# Tuning a minibinder against a bacterial YhbY family RNA-binding protein

Target, the YhbY family protein or a domain of it: MGLQGYQRKFLRGLAHELRPVIQIGESGVSAGVVRALDTALGDHELVKVRLREPKDKKARAQQLADVSRAELCGLVGHTVILYRRRPKSPKIKLPVR

Starting design, a 72-residue minibinder: DEIEEVRELFRELLIYADENPGISKAEFRRLFEEAQQRFRRIFRRRRGSKELERIFASFLEIFESFARELDR

In silico complex, binder last:
């Protein structure tokens, strides 16, 4: 079951204060990026990824969500916002209604 | 879930490759081929899954980039 629109909006709001944990350049998504993103999502649940010079930023954003098993919450400018809930001790309380 | 099995399979291989920078191109290719065989078995049962195809494509780009780096 994916996120509802109001939940994505909530998460985008929380992400406003965050700084990107990873930058993706022209070389694209490396194995190291996949590992770093997995760790960051496990630590924080909500992370930002900066795309330096994206050719197709929507496709790149979806790729990041796919390889990290994360929900794509938004793409604001060149910043991808990803969320992955921790199964047993979630840190972020999502709104309901 | 078979889709999550595919994700985990490819993600584990990428993490292993990153943790083992001395891996030979031949060894990496062999491991990737084994993962692809598992993918094909799952894909056969889930024929027509656009999600599964998208997930595979997402990982394939990364695998190809890594393989090119192993050439040098």
């Amino acid at each position: 079951m994916g996120l509802q629109g109001y939940q994505r909006k909530f998460l985008r709001g929380l992400a406003h204060e965050l700084r990107p944990v990873i930058q993706i350049g022209e070389s694209g998504v490396s194995a190291g990026v996949v590992r770093a993103l997995d760790t960051a999502l496990g630590d924080h649940e909500l992370v930002k990824v900066r795309l330096r010079e994206p050719k197709d930023k929507k496709a790149r954003a979806q790729q990041l969500a796919d390889v990290s098993r994360a929900e794509l919450c938004g793409l604001v400018g060149h910043t991808v916002i990803l969320y992955r809930r921790r199964p047993k001790s979630p840190k972020i309380k999502l709104p309901v209604r | 879930d078979e889709i999550e099995e595919v994700r985990e399979l490819f993600r584990e291989l990428l993490i292993y490759a990153d943790e083992n920078p001395g891996i030979s191109k031949a060894e990496f290719r062999r491991l990737f081929e084994e993962a692809q065989q598992r993918f094909r078995r799952i894909f056969r049962r889930r024929r027509g899954s656009k999600e599964l195809e998208r997930i595979f494509a997402s990982f394939l780009e990364i695998f190809e980039s890594f393989a090119r780096e192993l050439d040098r």

The site combines two helical stretches of the target, A31 to D38 and R60 to V67, with loop residues such as V29, S30 and R69. Nonpolar V29, A31, V34 and V67 lie among charged R35, D38, R60, D66 and R69. The binder's helix 1 faces mainly the first stretch and R69, while its helix 3 faces mainly the second.

All structures and effects here are computed, and none has been confirmed by experiment. Each step makes one mutation in the current lead, the best binder so far, and is judged against it.

## Step 1: I to L at position 62

The binder's I62, on helix 3, rests against the target's loop residues V29 and S30. Can its isomer leucine do the same job?

Result: The mutation is predicted to impair binding severely, and the binder can no longer be placed with confidence. Since size and hydrophobicity hardly change, the position of isoleucine's branch probably matters. The starting design stays in the lead.

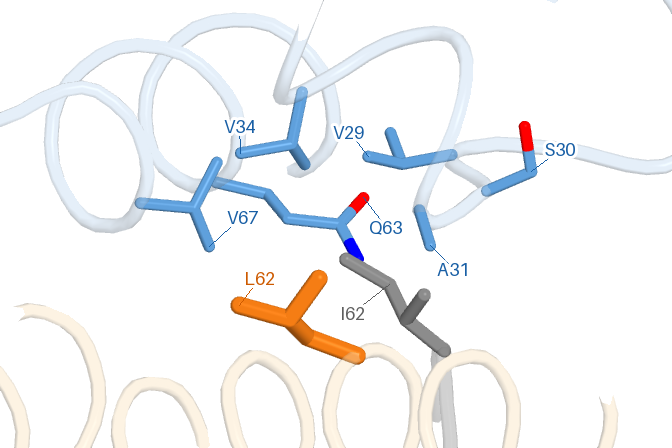
I to L at position 62 near target V29, S30 and V67, with the old side chain gray, the new one orange and target residues blue. In every panel, a dashed line is a polar contact in that particular model; only those that persist from model to model count as bonds in the text.

## Step 2: L to M at position 14

On helix 1, the binder's L14 sits against target A31 and V34. How does a longer, unbranched methionine fare there?

Result: The change is computed to be highly unfavorable, leaving no reliable pose. This small nonpolar patch may need leucine's compact shape. L14 stays.

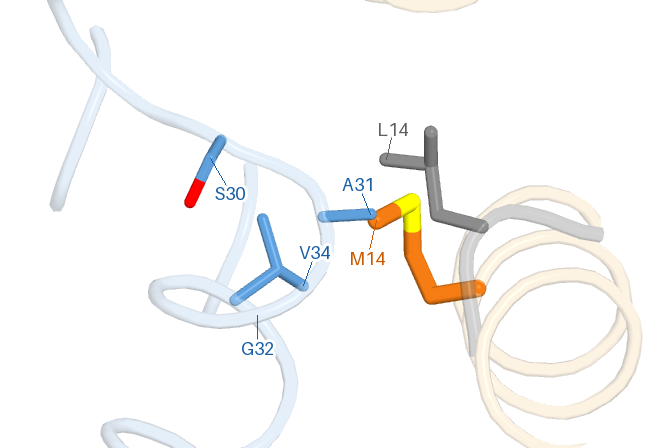
L to M at position 14, overlaid on the earlier pose, near target A31 and V34.

## Step 3: S to M at position 58

The binder's S58, on helix 3, touches target Q63, hydrogen bonds to it through backbone, and also hydrogen bonds to target D66. What happens with methionine?

Result: The modelled interaction gets weaker, so serine remains. M58 keeps its Q63 contacts and reaches target A59 and R60, but loses the D66 bond. The binder shifts, rearranging its R7 contacts and breaking the salt bridge from its R11 to target D38. A long nonpolar chain seems to suit this polar spot poorly.

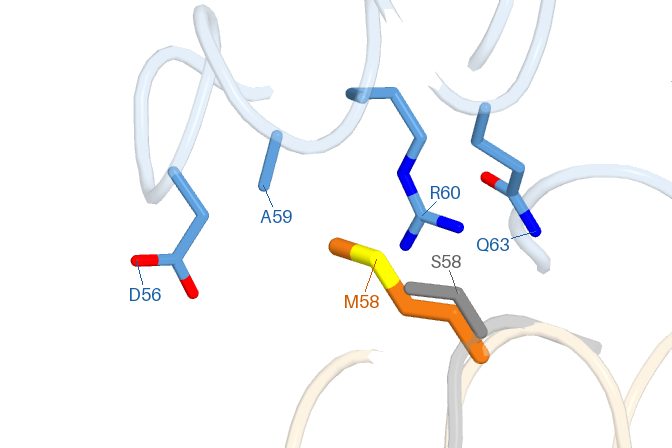
S to M at position 58, with the old binder laid onto the new pose, near target A59, R60 and Q63.

## Step 4: R to F at position 11

The binder's R11, on helix 1, forms a salt bridge with target D38. What comes of trading that charge for an aromatic ring?

Result: The predicted effect is strongly positive, and this variant becomes the current lead. F11 lies against target V34, D38 and R69, while binder S58 gains contact with target D66. Covering V34 and the carbon portions of the charged side chains is probably worth more than an exposed salt bridge.

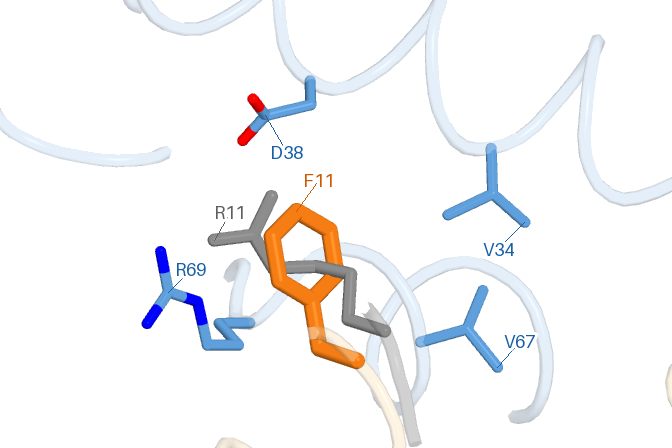
R to F at position 11 among target V34, D38, V67 and R69.

## Step 5: D to K at position 18

Further along helix 1, the binder's D18 touches target A31 and forms a salt bridge with target R35. What does reversing its charge do?

Result: The mutation is predicted to destabilize the complex and is dropped. K18 touches target A31 and G32, but the salt bridge is gone. Placing a positive charge near R35 likely adds to the cost.

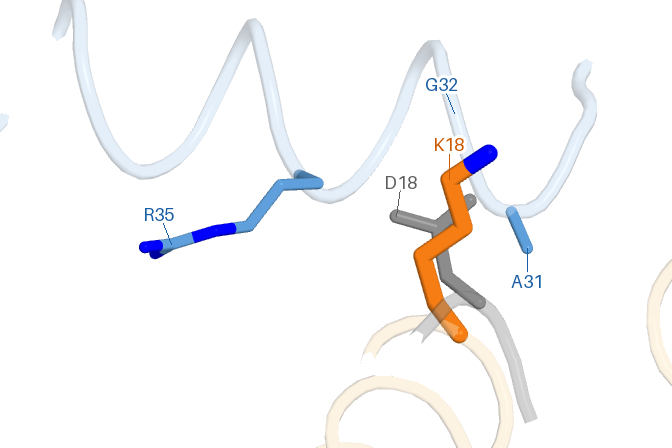
D to K at position 18 beside target A31, G32 and R35.

## Step 6: E to D at position 19

In the current lead, binder E19 leans on target R35 and pairs with its charge. Does the length of this acid matter?

Result: Predicted binding is essentially unchanged, and the lead keeps E19. D19 preserves the salt bridge with less packing, and binder I15 gains a backbone hydrogen bond with R35. Either acid appears to serve.

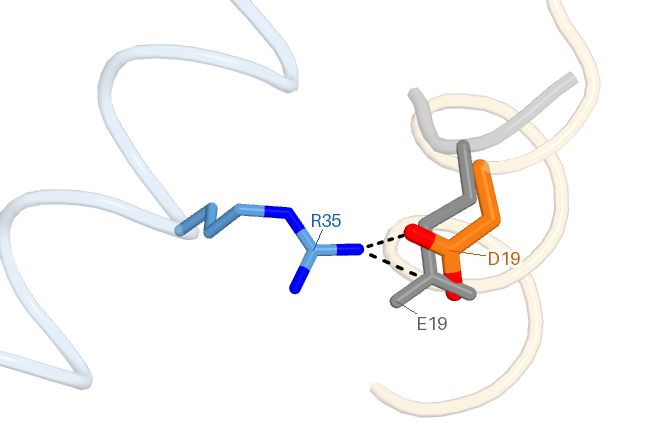
E to D at position 19 next to target R35.

## Step 7: F to Y at position 59

The binder's F59, on helix 3, lies against target V67. What is the effect of adding a hydroxyl to its ring?

Result: The substitution is computed to be unfavorable, so F59 is retained. Y59 still touches V67 and even hydrogen bonds to its backbone. The contacts do not explain the loss, although partly burying a hydroxyl may cost more than the new bond repays.

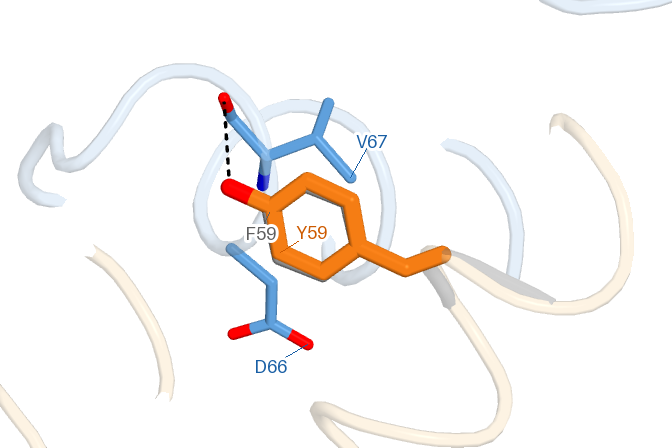
F to Y at position 59 near target D66 and V67.

## Step 8: F to D at position 11

The binder's F11 covers target V34, D38 and R69. How does a small acid compare?

Result: The modelled interaction gets much weaker, with no trustworthy pose. Aspartate offers little nonpolar surface and may repel D38, which neither arginine nor phenylalanine would do. The lead keeps F11.

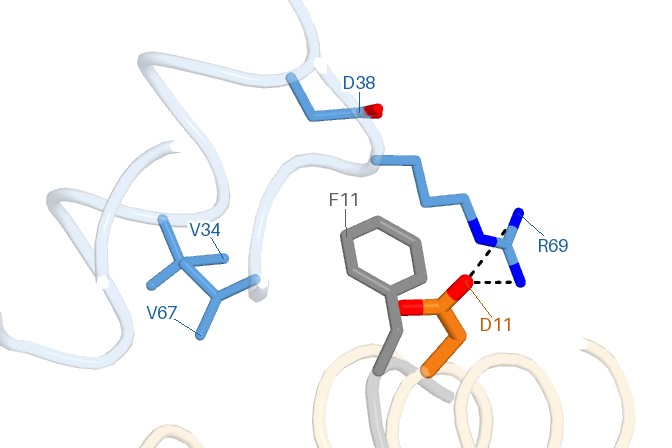
F to D at position 11 among target V34, D38, V67 and R69.

## Step 9: R to N at position 7

In the current lead, binder R7 on helix 1 forms a salt bridge with target D66 and lies along target R69. What if it becomes a short, neutral asparagine?

Result: This is predicted to destabilize the complex greatly, and the binder's placement becomes uncertain. Asparagine presumably lacks the reach and charge for these contacts. R7 stays.

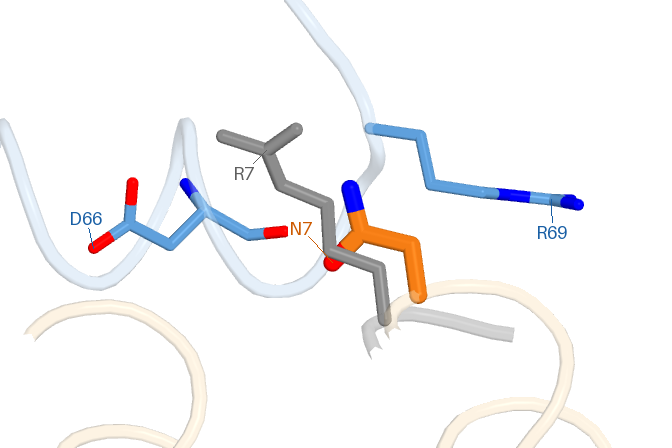
R to N at position 7 near target D66 and R69.

## Step 10: R to Y at position 54

The binder's R54, on helix 3, touches target Q62 and forms a salt bridge with target D66. How is tyrosine received?

Result: The predicted effect is strongly negative, and the lead is unchanged. Y54 only grazes D66, and binder S58 loses its packing against that residue. The salt bridge disappears too, but the rigid ring may simply fit badly here.

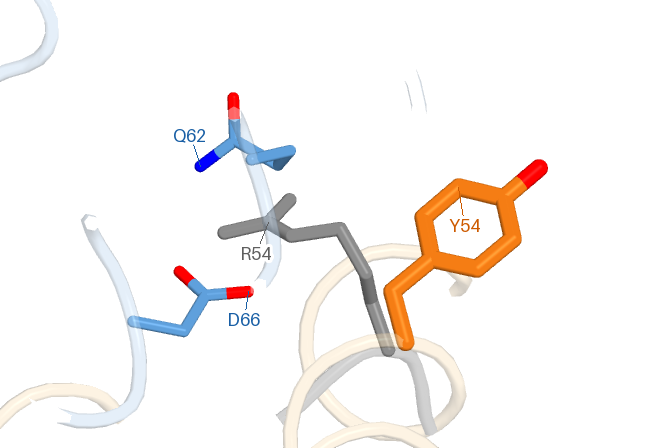
R to Y at position 54 near target Q62 and D66.

## Step 11: I to K at position 55

Next door, the binder's I55 makes only slight contact with target D66. What does a lysine do beside that acid?

Result: The mutation is computed to be very unfavorable, and no dependable pose emerges. So slight a contact does not account for this; isoleucine may help hold the binder's own helices in place. I55 remains.

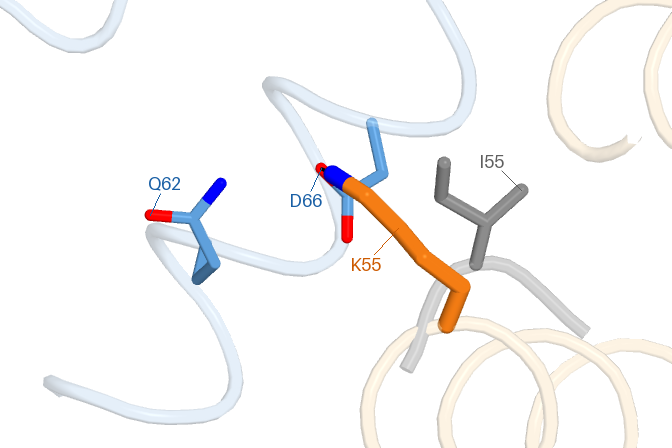
I to K at position 55 near target Q62 and D66.

## Step 12: S to N at position 58

The binder's S58 now touches and hydrogen bonds with both target Q63 and D66. How does a somewhat larger polar side chain compare?

Result: Asparagine is predicted to improve binding and joins F11 in the new lead. N58 keeps the hydrogen bonds and the Q63 packing, while binder R7 gains a hydrogen bond to the backbone of target A70. The amide may offer better bonding geometry, though the local contacts show no clear gain.

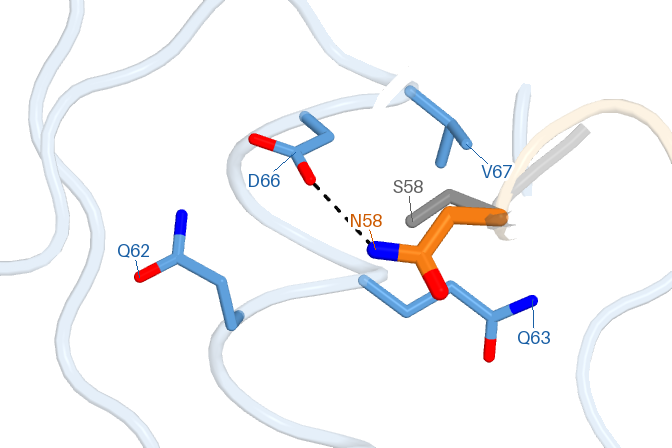
S to N at position 58 among target Q62, Q63, D66 and V67.

## Step 13: R to Y at position 7

The binder's R7 lies along target R69 and bonds to the backbone of target A70. Can tyrosine fill that role?

Result: Predicted binding is badly impaired, with no convincing placement, so R7 is kept. Together with the asparagine variant, this suggests a need for arginine's flexible length and hydrogen bond donors.

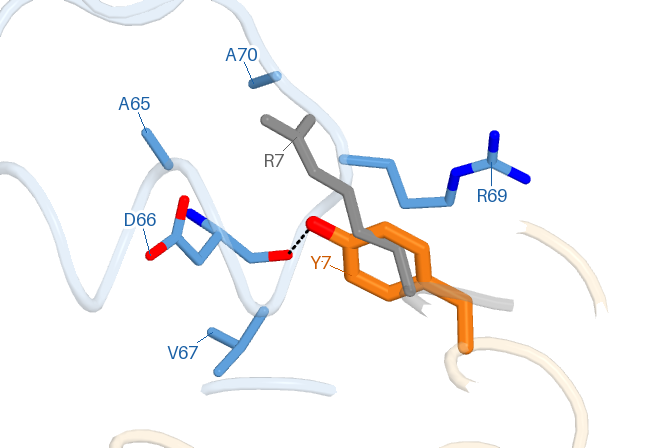
R to Y at position 7 near target D66, R69 and A70.

## Step 14: N to Y at position 58

The binder's N58 sits against target Q63 and hydrogen bonds with both Q63 and D66. What happens with a large polar ring?

Result: The modelled interaction gets far weaker and the pose is left in doubt. As with methionine, the side chain is probably too big for this close approach of the helices. N58 stays.

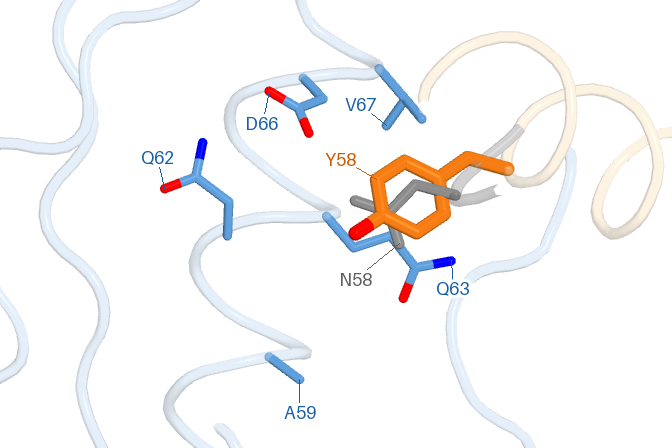
N to Y at position 58 near target Q62, Q63, D66 and V67.

## Step 15: R to A at position 54

The binder's R54 still contacts target Q62 and pairs with target D66. What follows from trimming it to alanine?

Result: The predicted effect is about neutral, and the lead retains R54. A54 merely brushes D66, so the salt bridge appears dispensable. Tyrosine's penalty therefore more likely comes from its bulk or shape.

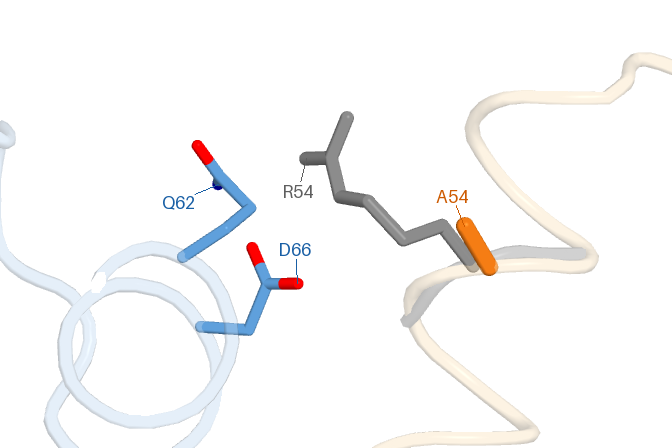
R to A at position 54 near target Q62 and D66.

## Step 16: I to M at position 15

On helix 1, the binder's I15 rests against target R35. How does methionine behave here?

Result: The mutation is predicted to stabilize the complex, and M15 enters the lead alongside F11 and N58. It keeps the R35 contact, adds a backbone hydrogen bond with it and reaches target V34. Its longer, flexible chain probably extends the nonpolar patch formed with binder F11 and L14.

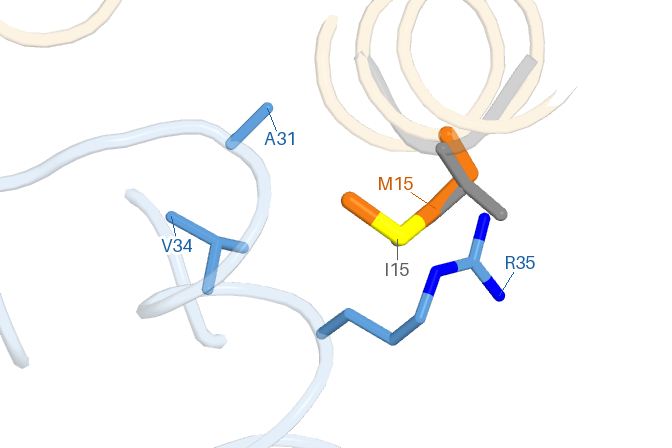
I to M at position 15 beside target A31, V34 and R35.

## Step 17: N to S at position 58

Binder N58 still engages target Q63 and D66. With M15 present, how does the original serine compare?

Result: The reversal is computed to be unfavorable, so N58 remains. S58 makes the same hydrogen bonds and also touches D66, so the contacts give no explanation. The preference does agree with step 12.

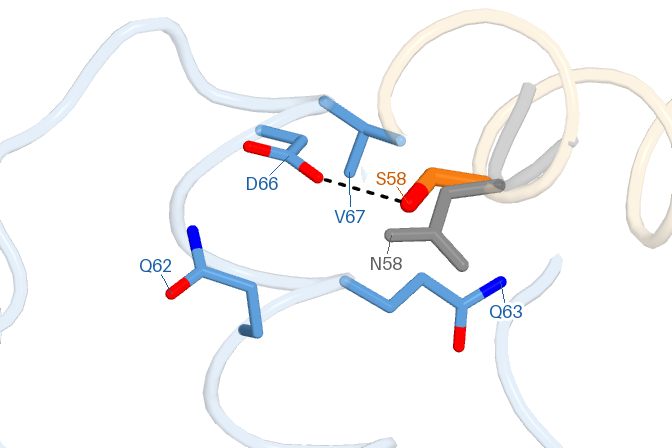
N to S at position 58 among target Q62, Q63, D66 and V67.

## Step 18: F to Y at position 56

The binder's F56, on helix 3, has no consistent contact with the target. Does a hydroxyl matter here?

Result: The modelled interaction stays about the same, and F56 is kept. Y56 also makes no lasting contact, which likely explains the indifference.

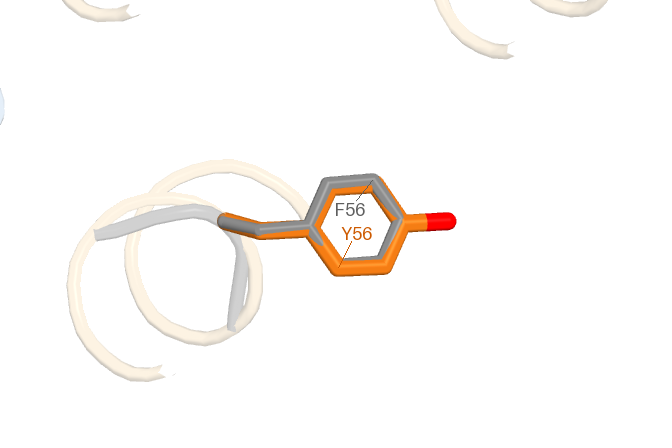
F to Y at position 56, with no target residue close enough to draw.

## The final design

The best design carries R to F at position 11, I to M at position 15 and S to N at position 58. Its interface is confidently modelled, and its predicted binding is much stronger than the starting design's.

Final sequence: DEIEEVRELFFELLMYADENPGISKAEFRRLFEEAQQRFRRIFRRRRGSKELERIFANFLEIFESFARELDR

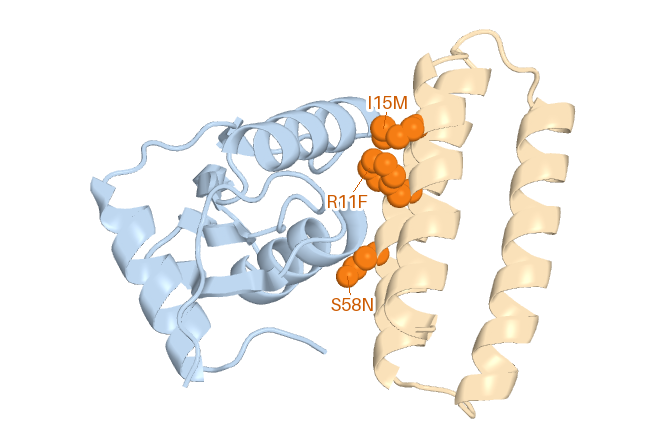
The final complex, with the target pale blue, the binder pale orange and the changed side chains as orange spheres.

## What does this target want from a binder?

On helix 1, the predictions favor nonpolar cover around target V34: an aromatic F11, a branched L14 and a flexible M15. They also favor binder R7 reaching the target backbone at A65 and A70, and acids facing target R35, with D at position 18 and either E or D at position 19.

On helix 3, they favor a compact polar residue at position 58 for target Q63 and D66, asparagine above serine. Binder F59 and I62 supply nonpolar contact with target V67, and I62 also meets V29 and S30. I55 is worth keeping despite its modest contact, whereas position 54 tolerates alanine and position 56 tolerates tyrosine.

The predictions argue against bulk at position 58, tyrosine at 7, 54 or 59, asparagine at 7, an acid at 11 and lysine at 18 or 55. Even conservative swaps at 14 and 62 are computed to be costly, so side chain shape appears to matter at least as much as an extra salt bridge or hydrogen bond.